# Mutating a minibinder against an Enterobacterales glyoxalase-related protein

The starting design was an 88-residue minibinder that set two strands, the end of its first helix and several loops against a mostly helical surface. That surface belonged to the target, a glyoxalase-related protein domain-containing protein from Enterobacterales. Nothing was measured at the bench, so all structures and binding effects here are computed predictions.

Target sequence: MSHTENNDNLLCTRIEALKLTAVQDSIKQVITGFVVEGQLDITQLKLHAHLLRKKLQAEGTTLKTTHAQELVACKHGFRNWQAAIVGLKP

Starting binder sequence: MRYYGFDEDSGMLYFSADSAEEFVRKMLEYVYVEEDGRSPEEEAVELLRRGDMDVAIGYSEEEALNASEEEMRRVVRELERILRRLAQ

Here is the predicted structure of the unmutated complex.
């Protein structure tokens, strides 16, 4: 419960840092719908970043690959994509 | 002195490293290769060429953020040379 609140704060802070506040609601609606199957791993985060980009593009918003990666990392409580890579090493 | 990778639009730091070789290793881990299967080295070169990430050298994050375009292009050329060697 509390780590979920920390992750939401982290995600919102990253959205602001990346200058994406205009599409914040769309990002949050899409990203909260992603489901992790089994153990969280970097392959799933890469897929979620791809899906985030596709779904926003369908709504008329182009999201950079680097931004999508940073956002999915923050959703899971990583400070950035680099931290997710390190933390999810097998 | 460190190598820094910044978001071109916002100035947000992606990562930094103590050497060009370490920076390239972090780049290769960073890049997402989409379904069609470009190599990580090729994707990293495209990341630099698209300008999605500004790269610079500095004694601090702040100094690196103020690097000139020419300084940044020199760093890009250095990193591309390393990446292309790894891709062969």
């Amino acid at each position: 419960m509390s780590h979920t609140e920390n992750n939401d704060n982290l995600l919102c802070t990253r959205i602001e840092a990346l200058k994406l506040t205009a599409v914040q609601d769309s990002i949050k609606q899409v990203i909260t719908g992603f489901v992790v199957e089994g153990q969280l791993d970097i392959t799933q985060l890469k897929l979620h970043a791809h899906l985030l980009r596709k779904k926003l593009q369908a709504e008329g918003t182009t999201l950079k690959t680097t931004h999508a990666q940073e956002l999915v990392a923050c959703k899971h409580g990583f400070r950035n994509w680099q931290a997710a890579i390190v933390g999810l090493k097998p | 002195m460190r190598y820094y990778g910044f978001d071109e639009d916002s100035g947000m730091l992606y990562f930094s490293a103590d050497s060009a070789e370490e920076f390239v290793r972090k780049m290769l881990e960073y890049v997402y290769v989409e379904e069609d299967g470009r190599s990580p080295e090729e994707e990293a070169v495209e990341l630099l060429r698209r300008g999605d990430m500004d790269v610079a050298i500095g004694y601090s994050e702040e100094e690196a953020l103020n690097a000139s375009e020419e300084e940044m292009r020199r760093v890009v050329r250095e990193l591309e040379r390393i990446l292309r060697r790894l891709a062969q």

On the strand side, binder D7 and D9 formed salt bridges with target K64, and D7 also hydrogen-bonded to target H67. Binder S10 and M12 lay against target L18 and its neighbours, Y14 met target T66 and E70, and loop residue D52 rested on target K64.

On the helix side, binder Y30 sat among target T66, Q69, E70 and W81, and Y32 covered target K46, H50 and T65. Binder E29 and E34 paired with target K89 and R53, respectively.

Each mutant was compared with the parent sequence, meaning the best design up to that point. Mutated positions always belong to the binder.

## E34->T

With E34->T in place, predicted binding stayed about level. The loop glutamate had formed a salt bridge with target R53, whereas the short, neutral threonine made no lasting contact. That ion pair was probably worth little, as is common when water competes for both charges. The parent sequence kept E34.

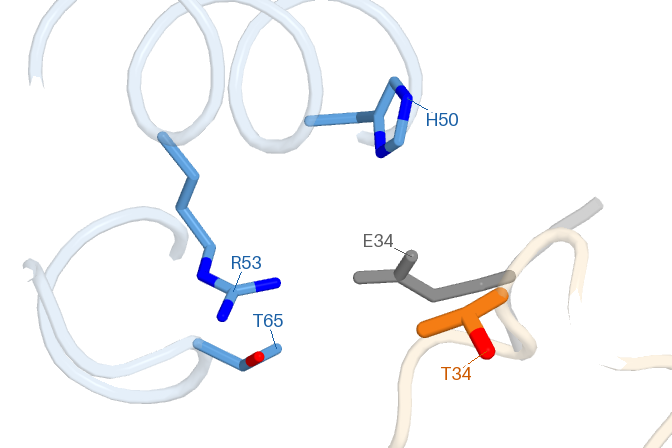
E34->T beside target H50, R53 and T65, with the old side chain in gray, the new one in orange and target residues in blue. Only one of the repeated predictions is pictured each time, with dashes for its possible hydrogen bonds; the description keeps to bonds found in a majority of the models.

## K26->D

For the K26->D mutant, modelled binding persisted essentially unchanged. This position in helix 1 only grazed target Q82, whether it held lysine or aspartate. Reversing a charge apparently mattered little with so faint a contact to a neutral partner, and the mutation was not kept.

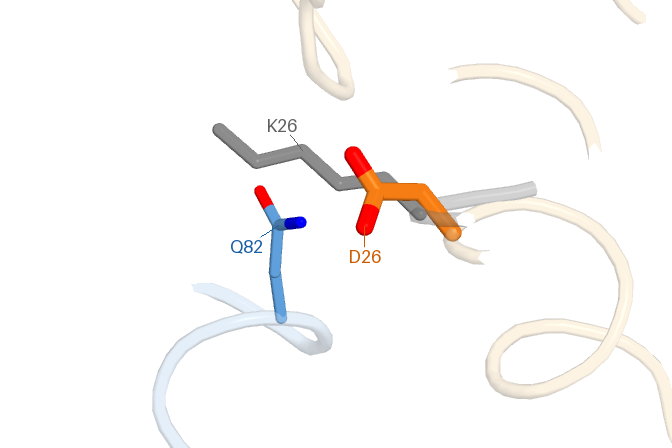
K26->D next to target Q82.

## D7->A/E8->D/S10->W

The predicted outcome of D7->A/E8->D/S10->W was a loss of binding. In the parent sequence, D7 on strand 1 engaged target K64 and H67, E8 brushed target K64, and S10 hydrogen-bonded to the backbone of target A17.

The mutant could not be placed reliably, so its contacts are unknown. Alanine lacks the carboxylate, and tryptophan may have crowded the loop, but no single mutation could be blamed. The set was dropped.

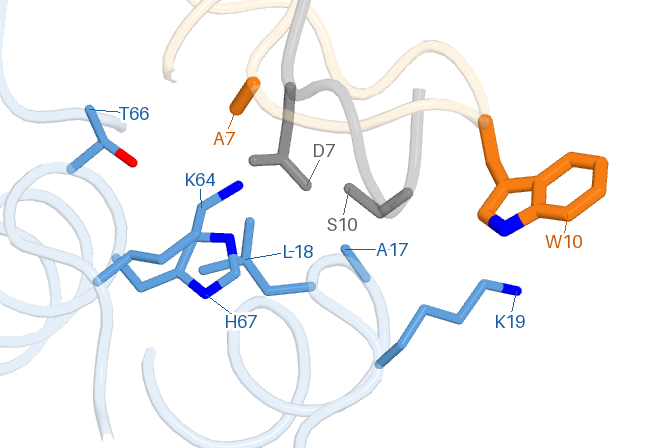
D7->A and S10->W laid onto the parent's pose, with target A17, L18, K19, K64, T66 and H67.

## S10->D/E34->G/D52->W

Once S10->D/E34->G/D52->W was made, the binder was expected to grip the target more loosely than the parent sequence did. These loop positions had touched target A17 to K19, R53 and K64, respectively, and no trustworthy binding mode emerged afterwards. Added charge at 10, a more flexible backbone at 34 or bulk at 52 could each have contributed. None was carried forward.

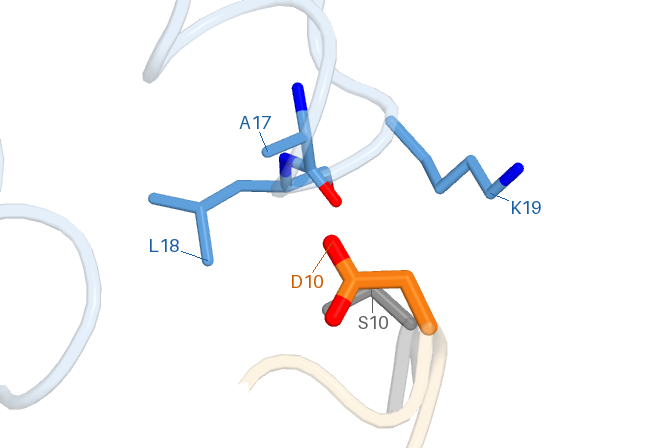
S10->D superimposed on the parent's pose, near target A17, L18 and K19.

## D7->Y/E35->N/D52->Q

The binder with D7->Y/E35->N/D52->Q was predicted to bind less avidly than the parent sequence, and its placement was uncertain. Tyrosine could not reproduce the salt bridge from D7 to target K64, and glutamine at 52 removed another acid beside that lysine. Loop residue E35 had made no stable contact. Losing negative charge near target K64 was a plausible cause, though the mutations were not separated. All were discarded.

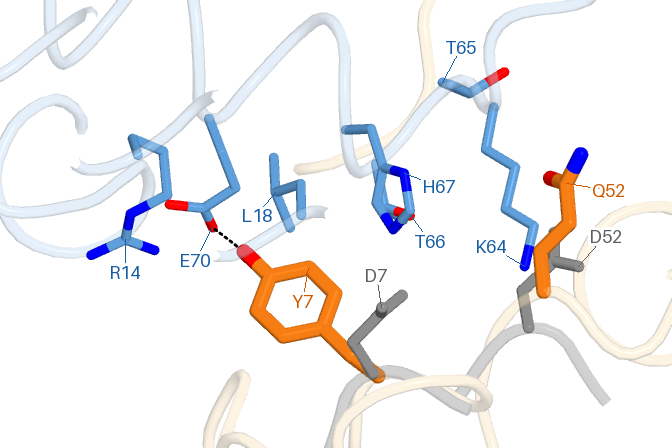
D7->Y and D52->Q among target residues including K64, T65, T66 and H67.

## L47->V

Given L47->V, computed binding rose. The helix 2 residue itself hardly met the target: leucine skimmed target T66, and valine skimmed target T65. The gains appeared elsewhere, as binder D52 formed hydrogen bonds to the side chain and backbone of target T65, and binder E34 hydrogen-bonded to target H50.

The altered side chain shape may have let those loops settle differently. This mutant became the parent sequence.

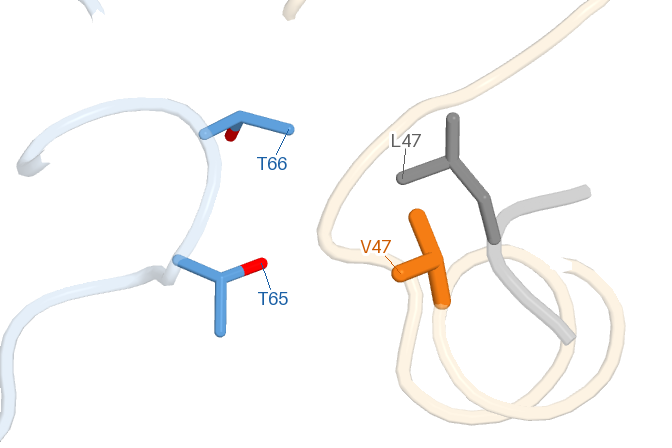
L47->V alongside target T65 and T66.

## Y14->T

With Y14->T in place, predicted binding fell sharply. The tyrosine on strand 2 had hydrogen-bonded to target T66 and lain against target T66 and E70, while the mutant had no dependable docked position. Threonine suits a strand and has a hydroxyl, but it probably lacked the reach and flat surface of the ring. Y14 stayed.

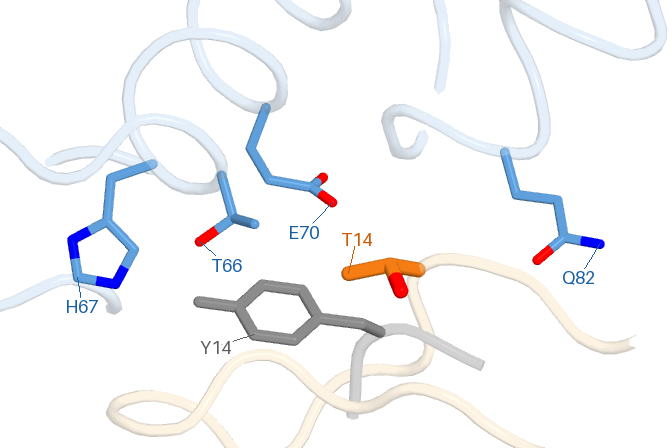
Y14->T with target T66, H67, E70 and Q82.

## D52->Y

For the D52->Y mutant, modelled binding deteriorated. Aspartate had hydrogen-bonded to target T65 and, through its backbone, to target T66. Tyrosine kept only the packing against target K64, and neighbouring binder M53 lost its contact with target T66.

A new salt bridge from binder E8 to target K64 apparently did not compensate. The loop seemed to need a compact hydrogen-bond acceptor here, and D52 was retained.

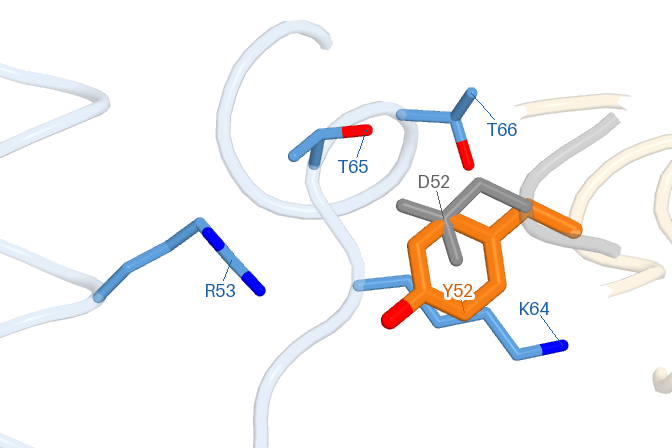
D52->Y near target R53, K64, T65 and T66.

## Y14->I

The computed outcome of Y14->I was a large loss of binding. No convincing complex remained to replace the one in which tyrosine met target T66 and E70. Taken with the threonine result, this suggested that neither a hydroxyl nor hydrophobicity was enough on a short, branched side chain. The mutation was rejected.

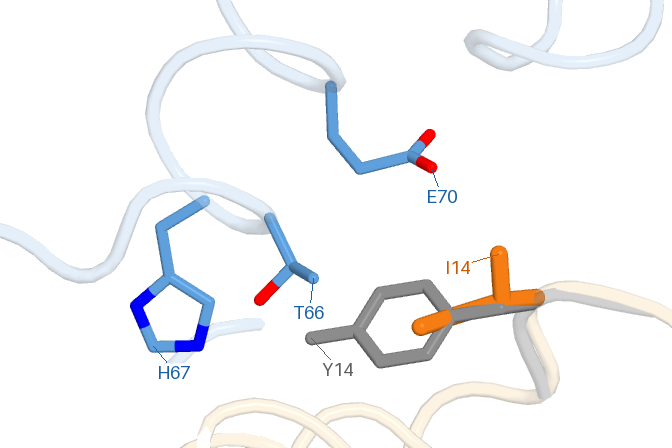
Y14->I overlaid on the parent's pose, beside target T66, H67 and E70.

## M12->V

Once M12->V was made, the binder was predicted to grip the target far more tightly than the parent sequence did. Methionine had stretched from strand 2 across target R14, L18 and E70. Valine sat against target A17 and L18, and binder Y30 gained contact with target I85.

A likely reason was that valine matched this small nonpolar patch without lying against charged residues. It also favors strand geometry and has less flexibility to lose on binding. The mutation joined V47 in the parent sequence.

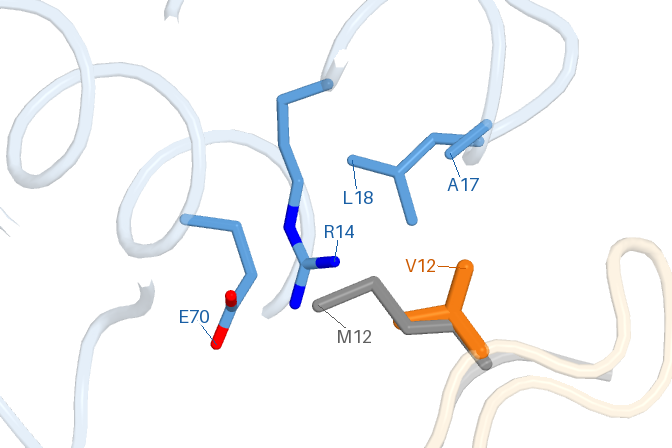
M12->V with target R14, A17, L18 and E70.

## F15->Y

The binder with F15->Y was expected to bind about as avidly as the parent sequence. Either ring on strand 2 scarcely reached target Q82. Elsewhere, binder Y30 traded contacts with target Q69 and E70 for ones with target Q82, the binder's E29 backbone bonded to target K46, and binder M53 left target T66. These shifts seemed to cancel, and F15 remained.

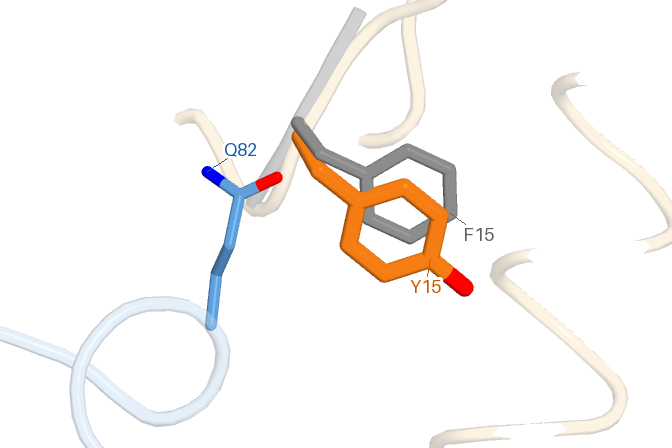
F15->Y beside target Q82.

## D7->N

Given D7->N, predicted binding dropped steeply. Aspartate had paired with target K64 and hydrogen-bonded to target H67, whereas the mutant found no well-defined position. Asparagine is nearly the same size and can still form hydrogen bonds, so the negative charge was probably what mattered. That also fitted the earlier losses in the sets containing A7 and Y7. The parent sequence kept D7.

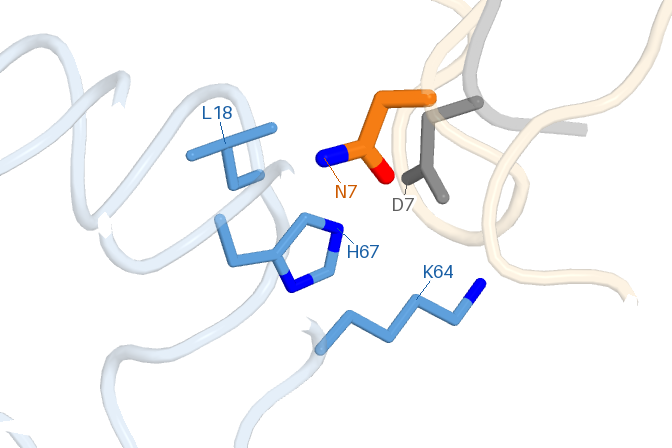
D7->N placed on the parent's pose, with target L18, K64 and H67.

## R81->E

With R81->E in place, modelled binding held roughly level. This helix 4 position made no persistent target contact with either side chain, so the reversed charge presumably had little to act on. The mutation was not adopted from this mutant.

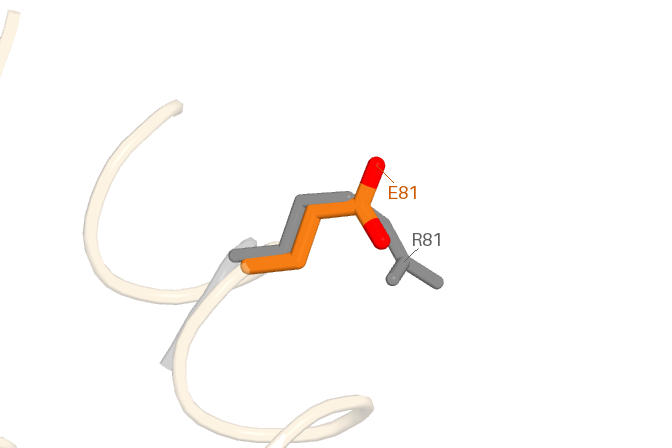
R81->E, with no target residue near enough to be drawn.

## V31->D

For the V31->D mutant, computed binding deteriorated badly. The loop valine had only brushed target K46 and Q69. Aspartate lay against that lysine and made a backbone hydrogen bond to that glutamine, and binder S10, F15 and K26 gained packing too.

However, adjacent binder Y30 lost its backbone hydrogen bonds to target Q69 and W81, along with its contact with target I85. That disturbance, perhaps with the cost of stripping water from a carboxylate, appeared to outweigh the new contacts. V31 stayed.

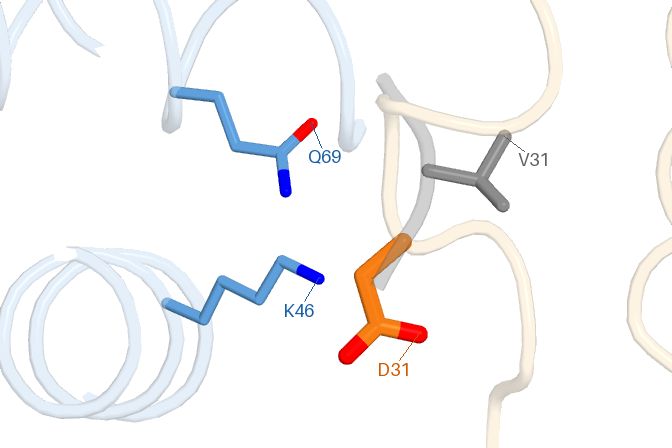
V31->D next to target K46 and Q69.

## V47->M/E61->F/R81->E

The predicted outcome of V47->M/E61->F/R81->E was a gain in binding. Methionine packed against target T65, which valine had only skimmed, while positions 61 in helix 3 and 81 in helix 4 stayed off the interface.

Binder Y32 reached target L47, and the backbone hydrogen bond to target W81 passed from binder Y30 to E29. Less favorably, binder Y30 lost contacts with target E70 and I85, and binder R50 approached the similarly charged target R53.

The methionine contact was a tempting explanation, since R81->E alone had been neutral, but nothing separated it from an indirect effect of E61->F. All three mutations entered the parent sequence.

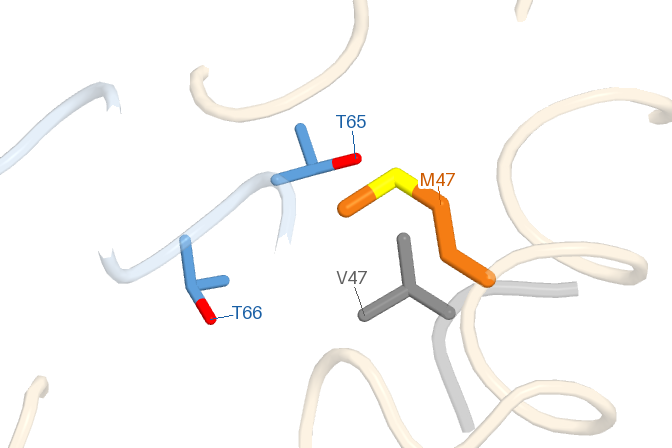
V47->M beside target T65 and T66.

## Y30->Q

Once Y30->Q was made, the modelled grip was far looser than that of the parent sequence. At the end of helix 1, glutamine preserved the hydrogen bonds to target Q69 and Q82 and still touched target W81, but it swapped packing on target Q69 for I85. Meanwhile, binder E29 lost its hold on target W81 and I85, and binder M47 left target T65.

The broad, rigid ring may have braced its surroundings in a way that a flexible amide could not. Y30 was kept.

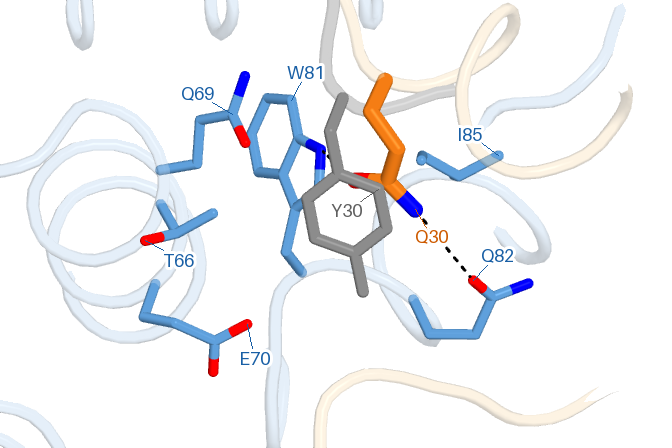
Y30->Q among target T66, Q69, E70, W81, Q82 and I85.

## Y14->H/Y30->L/D52->M

The binder with Y14->H/Y30->L/D52->M was predicted to bind much less avidly than the parent sequence. Y14 had engaged target T66 and E70, Y30 target Q69, W81 and Q82, and D52 target T65 and T66. The mutant gave no credible bound arrangement.

Each position had already proved sensitive alone, though with other replacements, so the loss could not be apportioned. The set was discarded.

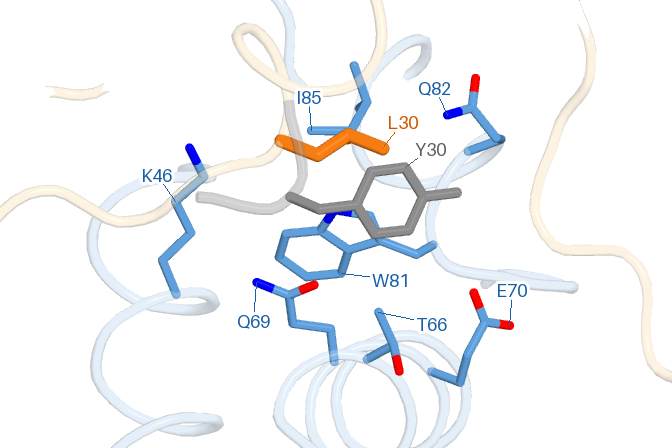
Y30->L laid onto the parent's pose, with target residues including Q69, W81, Q82 and I85.

## E29->R

Given E29->R, computed binding dropped. Arginine in helix 1 retained the backbone hydrogen bond to target W81 and the packing against target I85. It even added a hydrogen bond to target Q82, which binder F15 now leaned on as well.

The contacts did not explain the loss. Repulsion from nearby target K46 and K89 was one possibility. The parent sequence kept E29.

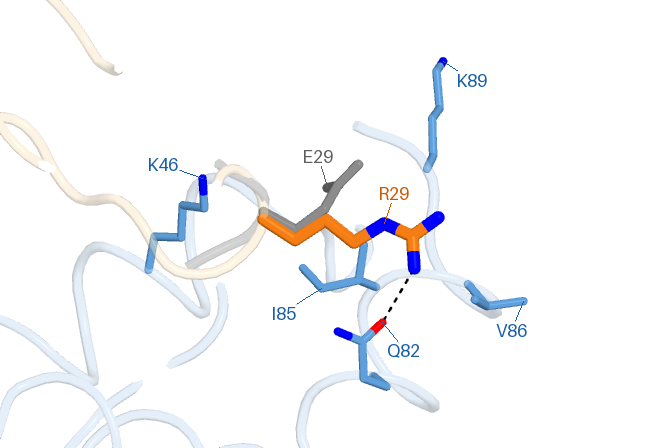
E29->R with target K46, Q82, I85, V86 and K89.

## The final design: M12->V/L47->M/E61->F/R81->E

The best design overall was the V47->M/E61->F/R81->E mutant, which had inherited V12. It was predicted to bind far better than the starting design, and its interface was modelled with confidence.

Final binder sequence: MRYYGFDEDSGVLYFSADSAEEFVRKMLEYVYVEEDGRSPEEEAVEMLRRGDMDVAIGYSFEEALNASEEEMRRVVRELEEILRRLAQ

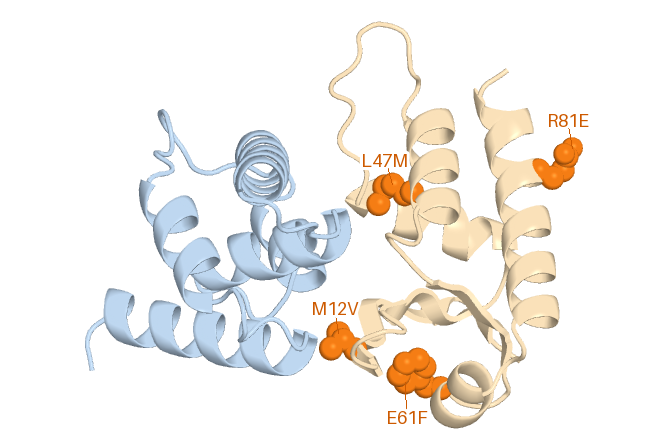
The whole final complex, with the target in pale blue, the binder in pale orange and side chains that differ from the start as orange spheres.

## What this target wants from a binder

The predictions favored a binder anchored around target K64 to E70 and W81. That meant an aspartate at binder position 7 for target K64 and H67, a tyrosine at 14 for target T66 and E70, another at 30 for target Q69 and W81, and a compact aspartate at 52 for target T65.

Around those anchors, they favored a small nonpolar valine at binder position 12, facing target A17 and L18. At 47, valine was preferred to leucine, and methionine appeared in the best combination, although it was never tested alone. Binder positions 15, 26, 34 and 81 tolerated the single mutations tried.

The predictions argued against neutralizing binder D7, shrinking either anchor tyrosine, or putting a bulky ring at 52, an aspartate at 31 or an arginine at 29. They also showed that extra contacts did not always improve modelled binding, particularly when a neighbouring anchor lost its own.